# Side-chain choices in a minibinder against a bacterial thioesterase

A tryptophan near the C-terminus marks the binding site on the target, a thioesterase from the Terrabacteria group. Beside its loop lie strands bearing exposed hydrophobic side chains, and a polar stretch of helix. The binder is a 63-residue minibinder. All structures and changes in binding described here are computed predictions, and none has been measured.

Target sequence: MAEFENVQPGREGKLERDVDDSLLTSHVGGRGIFATPAMVGLMEQCSHKSVEPLLPEGFTTVGFEVCVKHLAPTEPGGHVTVTSRLNRVEGHKLWFDVECHEGEKLCGTGTHRRMIVPAWPR

Starting design: DENYVEVFVSMEYKGKFYTFEYPVPKEEYDEDTDYVVRYIYYPETNEVEFFFKNGKSRRFKLQ

A model of the two together, with the target as the first chain:
Amino acid sequence: MAEFENVQPGREGKLERDVDDSLLTSHVGGRGIFATPAMVGLMEQCSHKSVEPLLPEGFTTVGFEVCVKHLAPTEPGGHVTVTSRLNRVEGHKLWFDVECHEGEKLCGTGTHRRMIVPAWPR
Amino acid sequence: DENYVEVFVSMEYKGKFYTFEYPVPKEEYDEDTDYVVRYIYYPETNEVEFFFKNGKSRRFKLQ
Repeated sequence: MAEFENVQPGREGKLERDVDDSLLTSHVGGRGIFATPAMVGLMEQCSHKSVEPLLPEGFTTVGFEVCVKHLAPTEPGGHVTVTSRLNRVEGHKLWFDVECHEGEKLCGTGTHRRMIVPAWPR
Repeated sequence: DENYVEVFVSMEYKGKFYTFEYPVPKEEYDEDTDYVVRYIYYPETNEVEFFFKNGKSRRFKLQ
């Protein structure tokens, strides 16, 4: 009947991170800035973690689409907060809205899709 | 690369998060069928193979 009944629109995720050297772009002549691929990775992780506890044993999600904009830079040592909101569910397909903030500043926004799939047993 | 779409696939495995990307010609890309429906992990080579709704698959090294 309701195969994944706990996975419903409105489910939210949140992930915070200090921007350390591992999240920076490579730049000539100085320290880098918060890299777009790093921000995307945090958005994907946030979305995945938000729904993983709701899945039956033997299931996980796999991401297959990311459409985001990086709107403002973050300097090394800045603190970012990534949020996700599950806005649509169709069978095993999940649509998320994702954002990244540094305090009140919106650093990134977009959408992300994941699919509920059987986890590989071994 | 106006003729290609970059397709992203990501997964968590044993506490580590992986993202893979690959180009697909636009005429071969269909957002209604280019999504993952299952995967297989190959421990001998530390690889994962994603299977898509359209019947295609892609195989990636996890390191």

1. What does V36P, in a binder loop, do to the starting design? It is predicted to boost binding, and this candidate becomes the current lead. Valine rests against target Val62, while proline meets both Val62 and Phe64. Its ring offers a compact nonpolar surface and also restricts the backbone, which may hold the loop in a suitable shape.

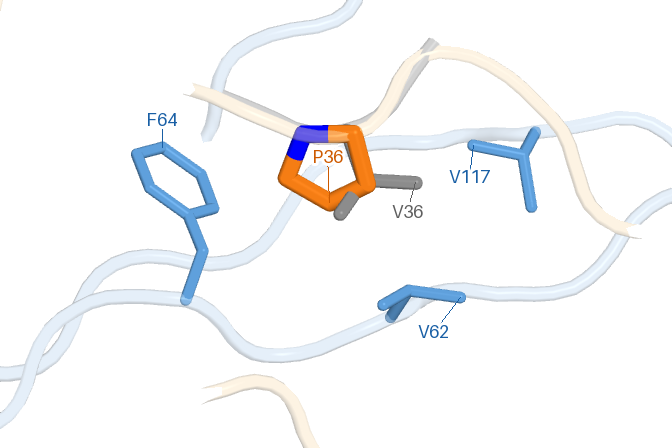
V36P beside target Val62, Phe64 and Val117, with the old side chain gray, the new one orange and target residues blue. In every panel, a dashed line is a polar contact in that particular model; the description keeps to bonds found in a majority of the models.

2. How does V37I, in the binder's third strand, fare? It scores level with the current lead and is not kept. Valine grazes target Val117 and Pro118, and isoleucine also brushes Met115. The extra carbon apparently adds too little contact to matter.

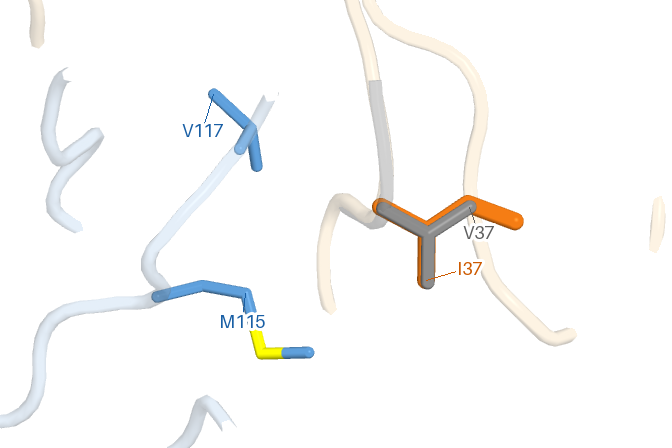
V37I with target Met115 and Val117.

3. What follows from E6Y in the binder's first strand? The candidate ranks worse than the current lead, so glutamate stays. Neither side chain keeps a consistent contact with the target, and the interface therefore offers no explanation.

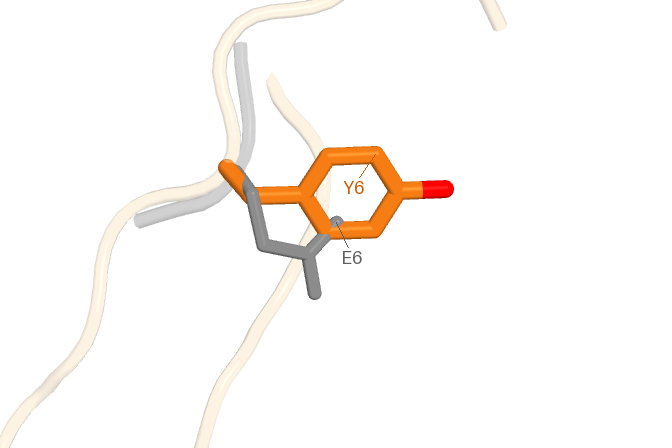
E6Y, with no target residue near enough to draw.

4. Where does V37L, in the third strand, place the design? It ranks about even with the current lead, which retains Val37. Like isoleucine, leucine skims target Met115 in addition to Val117 and Pro118. Moving the branch point of the side chain still produces no close packing.

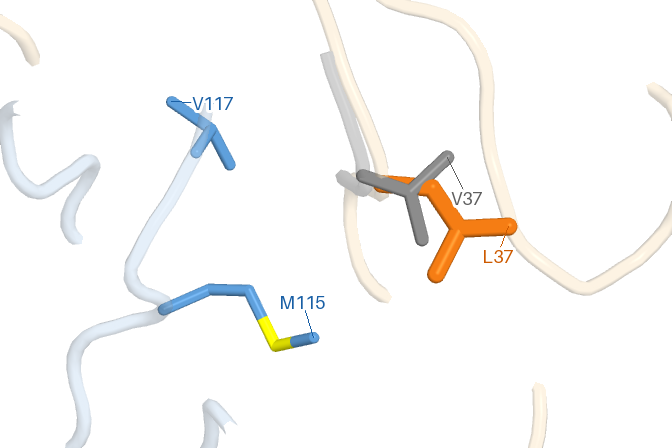
V37L near target Met115 and Val117.

5. What is the effect of Y13F in the first strand? This candidate outperforms the current lead in silico and replaces it. Tyrosine hydrogen-bonds to the backbone of target Arg122, whereas phenylalanine, lacking the hydroxyl, lightly touches target Trp120. Elsewhere, binder Glu12 gains a hydrogen bond to target His48. The strand may settle more favorably without the Arg122 bond, a reminder that not every hydrogen bond is worth keeping.

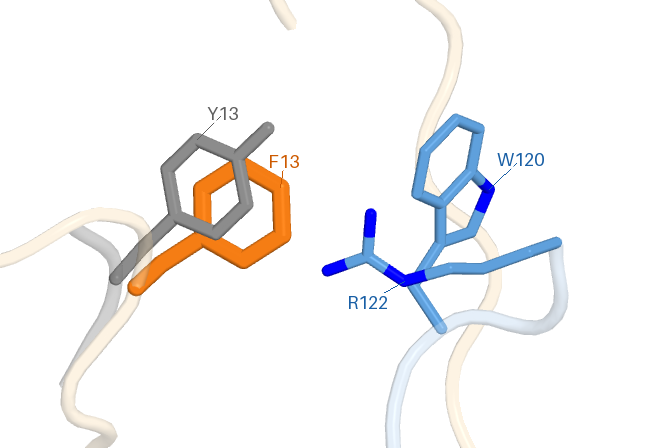
Y13F with target Trp120 and Arg122.

6. How does the same exchange in the third strand, Y41F, compare? Predicted binding is essentially unchanged, and Tyr41 stays. Both rings lie against target Trp120. A hydrogen bond from this position's backbone to Trp120 disappears, while binder Phe13 settles against the tryptophan. The hydroxyl seems dispensable here.

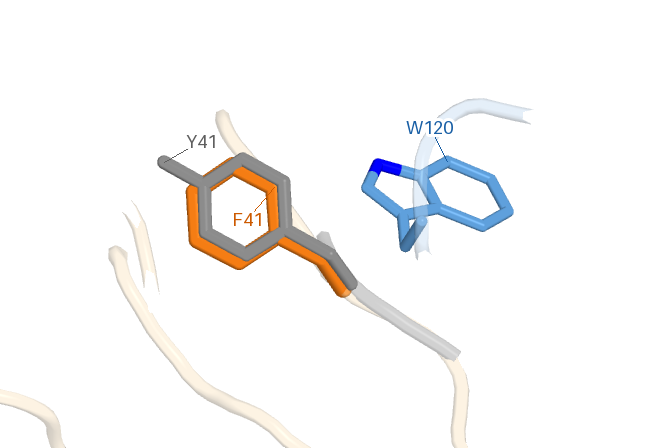
Y41F next to target Trp120.

7. What happens when Y39R puts a charge in the third strand? The candidate scores below the current lead and is set aside. Tyrosine covers target Val117, Ala119 and Trp120 and hydrogen-bonds to the Trp120 backbone. Arginine leans on target Val62 and Trp120 without that bond.

Binder Met11, Phe13 and Val48 gain contact with Trp120, while binder Glu12 loses both its bond to target His48 and its proximity to the like-charged target Glu52. The added packing apparently does not make up for what is lost, and a charge may be poorly suited to this nonpolar patch.

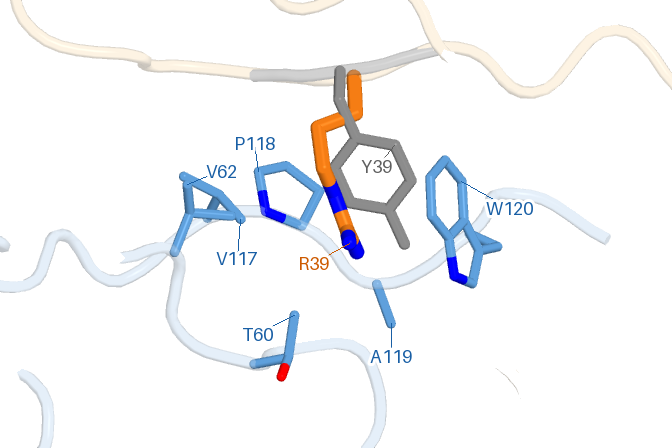
Y39R among target Val62, Val117, Ala119 and Trp120.

8. What does P36A do in the binder loop? It is predicted to diminish binding, so the current lead keeps proline. Close contact with target Val62 and Phe64 gives way to glancing contact with Val62, Met115 and Val117, and binder Phe50 loses its hold on Val62. Alanine probably both fills less space and leaves the loop freer.

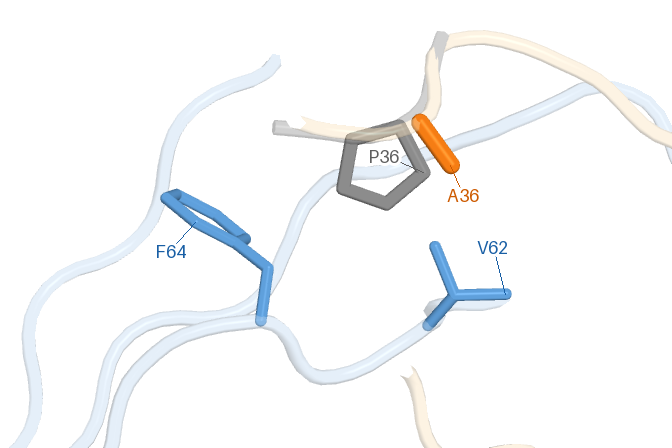
P36A with target Val62 and Phe64.

9. How does Y39W, with its larger ring system, rank? It is inferior to the current lead by the score and is dropped. Tryptophan preserves the packing against target Val117, Ala119 and Trp120, but its hydrogen bond goes to the backbone of Pro118 instead of Trp120. This suggests that the placement of the donor matters as well as aromatic surface.

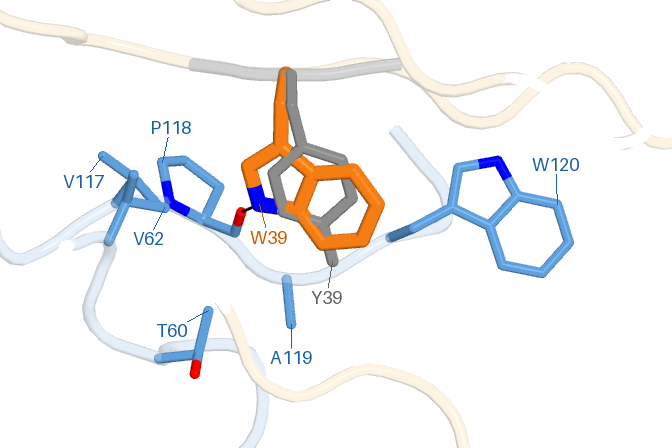
Y39W beside target Val117, Pro118, Ala119 and Trp120.

10. What comes of the loop substitution P36M? The candidate scores far below the current lead, and proline remains. Methionine keeps the contact with target Val62 but loses Phe64, and binder Phe50 again parts from Val62. A long, flexible chain seems a poor replacement for the compact ring, even though it is hydrophobic.

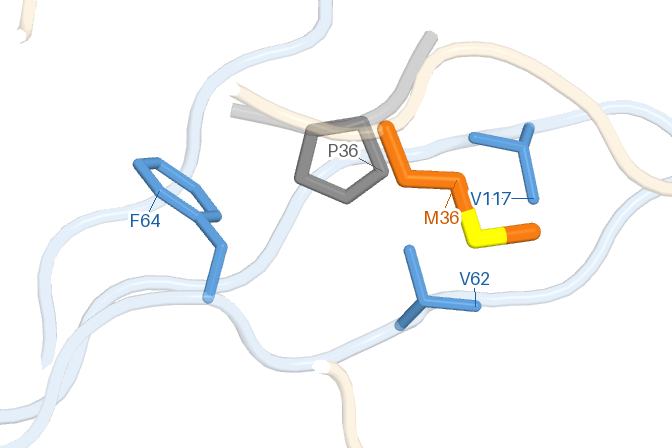
P36M near target Val62, Phe64 and Val117.

11. What happens when V7R puts a charge in the first strand? The candidate ranks far better and takes over as the current lead. Valine has no lasting contact with the target, but arginine hydrogen-bonds to the backbone of target Phe64. Binder Val9 also comes to rest on target Val62. Arginine's length likely lets it deliver a donor to a backbone carbonyl, helping to seat the strand.

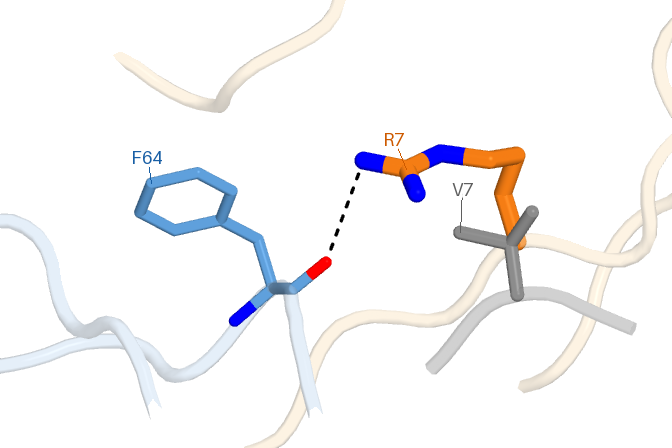
V7R with target Phe64.

12. How does R7T, a shorter polar side chain at that position, perform? It underperforms in silico, so Arg7 is carried forward. Threonine only grazes target Phe64, and the hydrogen bond to its backbone is gone, although binder Phe17 gains contact with target His48. Polarity without reach appears insufficient.

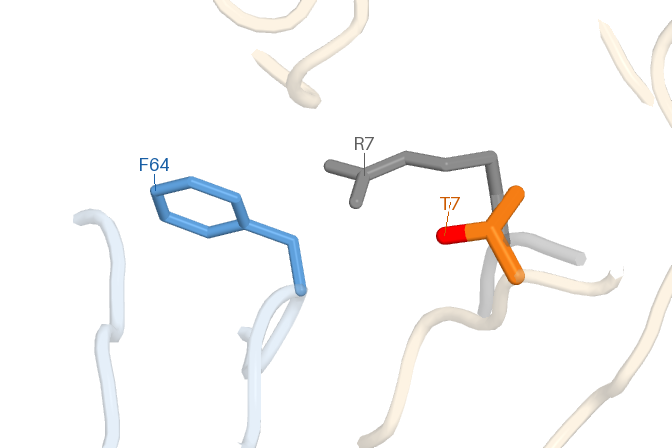
R7T with target Phe64.

13. Where does Y39Q, in the third strand, stand? It ranks worse than the current lead and is not adopted. Glutamine still lies against target Val117 and Trp120, but it loses Ala119 and bonds to the backbone of Pro118 in place of Trp120. Binder Pro43 also leaves Trp120, while binder Phe17 meets target His48. As with arginine and tryptophan, the missing bond to the Trp120 backbone is a plausible cause.

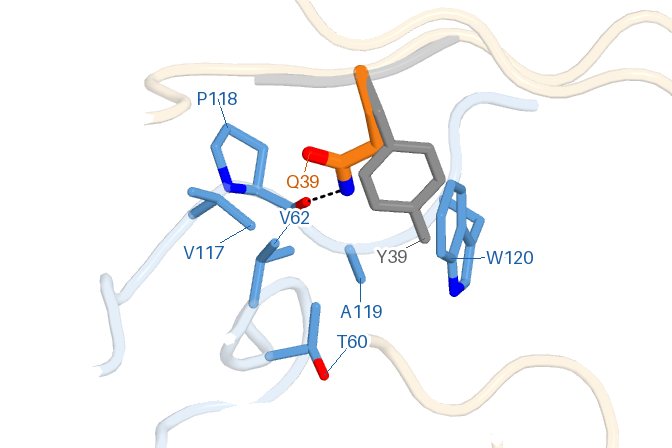
Y39Q among target Val117, Pro118, Ala119 and Trp120.

14. What results when P36V restores the starting loop residue? By the score this candidate is inferior, and the current lead keeps Pro36. Here valine contacts target Val62 and Phe64 just as proline does, so the contacts do not explain the difference. Backbone restraint, which alanine and methionine also lack, remains a reasonable inference.

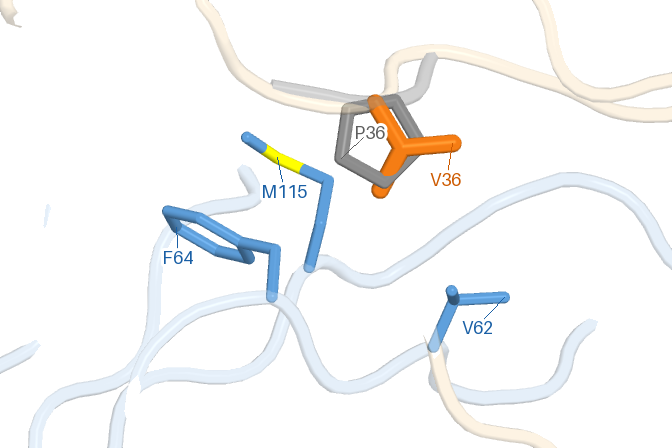
P36V with target Val62, Phe64 and Met115.

15. How does the design respond to F13M in the first strand? The substitution is predicted to diminish binding greatly and is not retained. In the current lead, binder Phe13 sits against target Trp120. The methionine candidate cannot be placed reliably on the target, so its contacts are unknown and any need for a ring here is tentative.

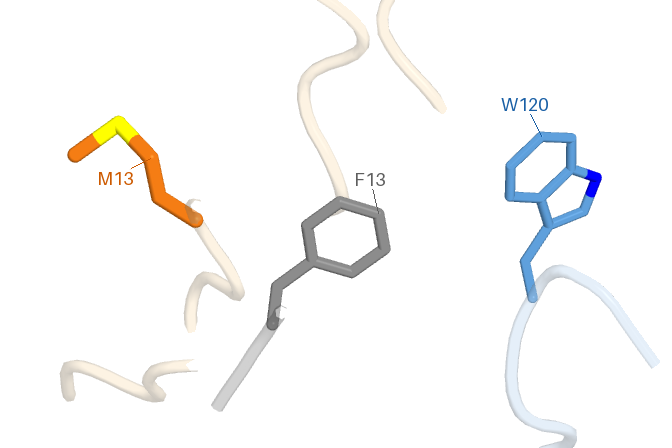
F13M, laid onto the earlier design's pose, beside target Trp120.

16. What does V37L do now that the binder carries Arg7 and Phe13? It scores about the same as the current lead, and valine stays. Both side chains merely skim target Val117 and Pro118, consistent with a position at the margin of the interface.

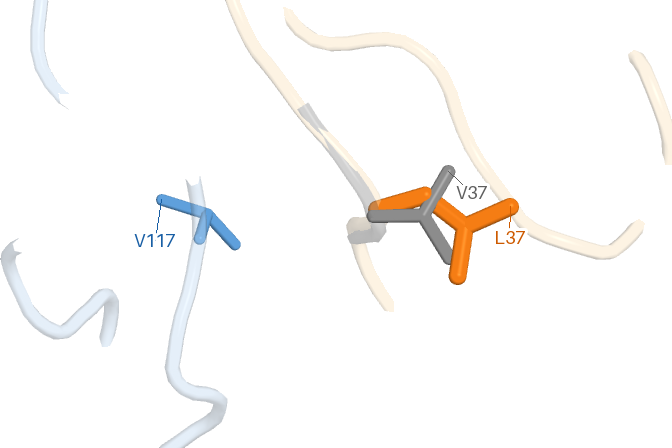
V37L near target Val117.

17. What is the result of F8G, which removes a first-strand side chain? The candidate ranks on a par with the current lead, which keeps Phe8. Phenylalanine spreads across target Glu44, Gly63, Phe64, Glu65 and Val66, whereas glycine just brushes Gly63 and Phe64. Binder Phe17 gains contact with target His48, and binder Pro43 loses target Trp120. These contacts leave it unclear why giving up so much packing costs so little.

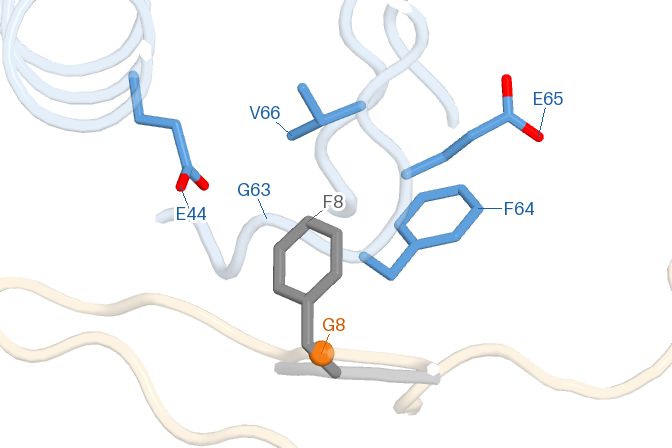
F8G with target Glu44, Gly63, Phe64, Glu65 and Val66.

The best design overall is candidate 11, which carries V7R+Y13F+V36P. It is far superior to the starting design by the score, and its interface is predicted with confidence.

Final design: DENYVERFVSMEFKGKFYTFEYPVPKEEYDEDTDYPVRYIYYPETNEVEFFFKNGKSRRFKLQ

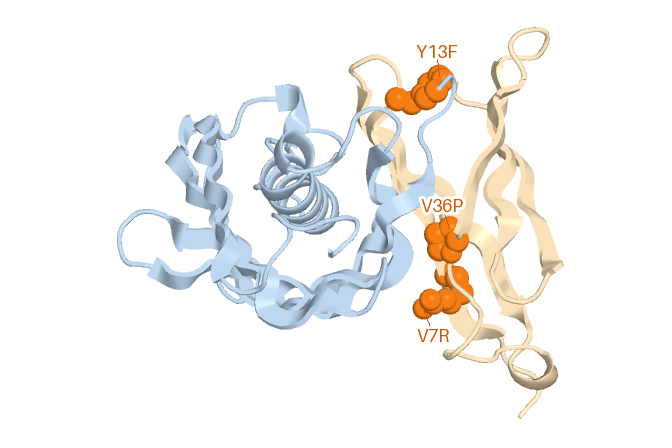
The whole final complex, with the target pale blue, the binder pale orange and side chains that differ from the start as orange spheres.

The predictions favor a binder whose first strand runs along the target strand around Gly63. Binder Ser10, which is never varied, pairs backbone to backbone with Gly63 and hydrogen-bonds to target Glu44 and Arg114. At binder position 7, a long donor that reaches the backbone of target Phe64, as arginine does, is preferred to valine or threonine. Over target Val62 and Phe64, the favored residue is a compact, rigid proline at position 36, with binder Val9, Tyr35 and Phe50 sharing that hydrophobic patch.

Around target Trp120, the predictions favor aromatic rings: phenylalanine at binder position 13, tyrosine at 39 with its bond to the target backbone, and either of the two at 41. They argue against methionine at 13 or 36 most strongly, and also against alanine or valine at 36, arginine, tryptophan or glutamine at 39, and tyrosine at 6. Exchanging branched hydrophobic residues at 37 makes little predicted difference, as does removing the ring at 8 despite its broad contact.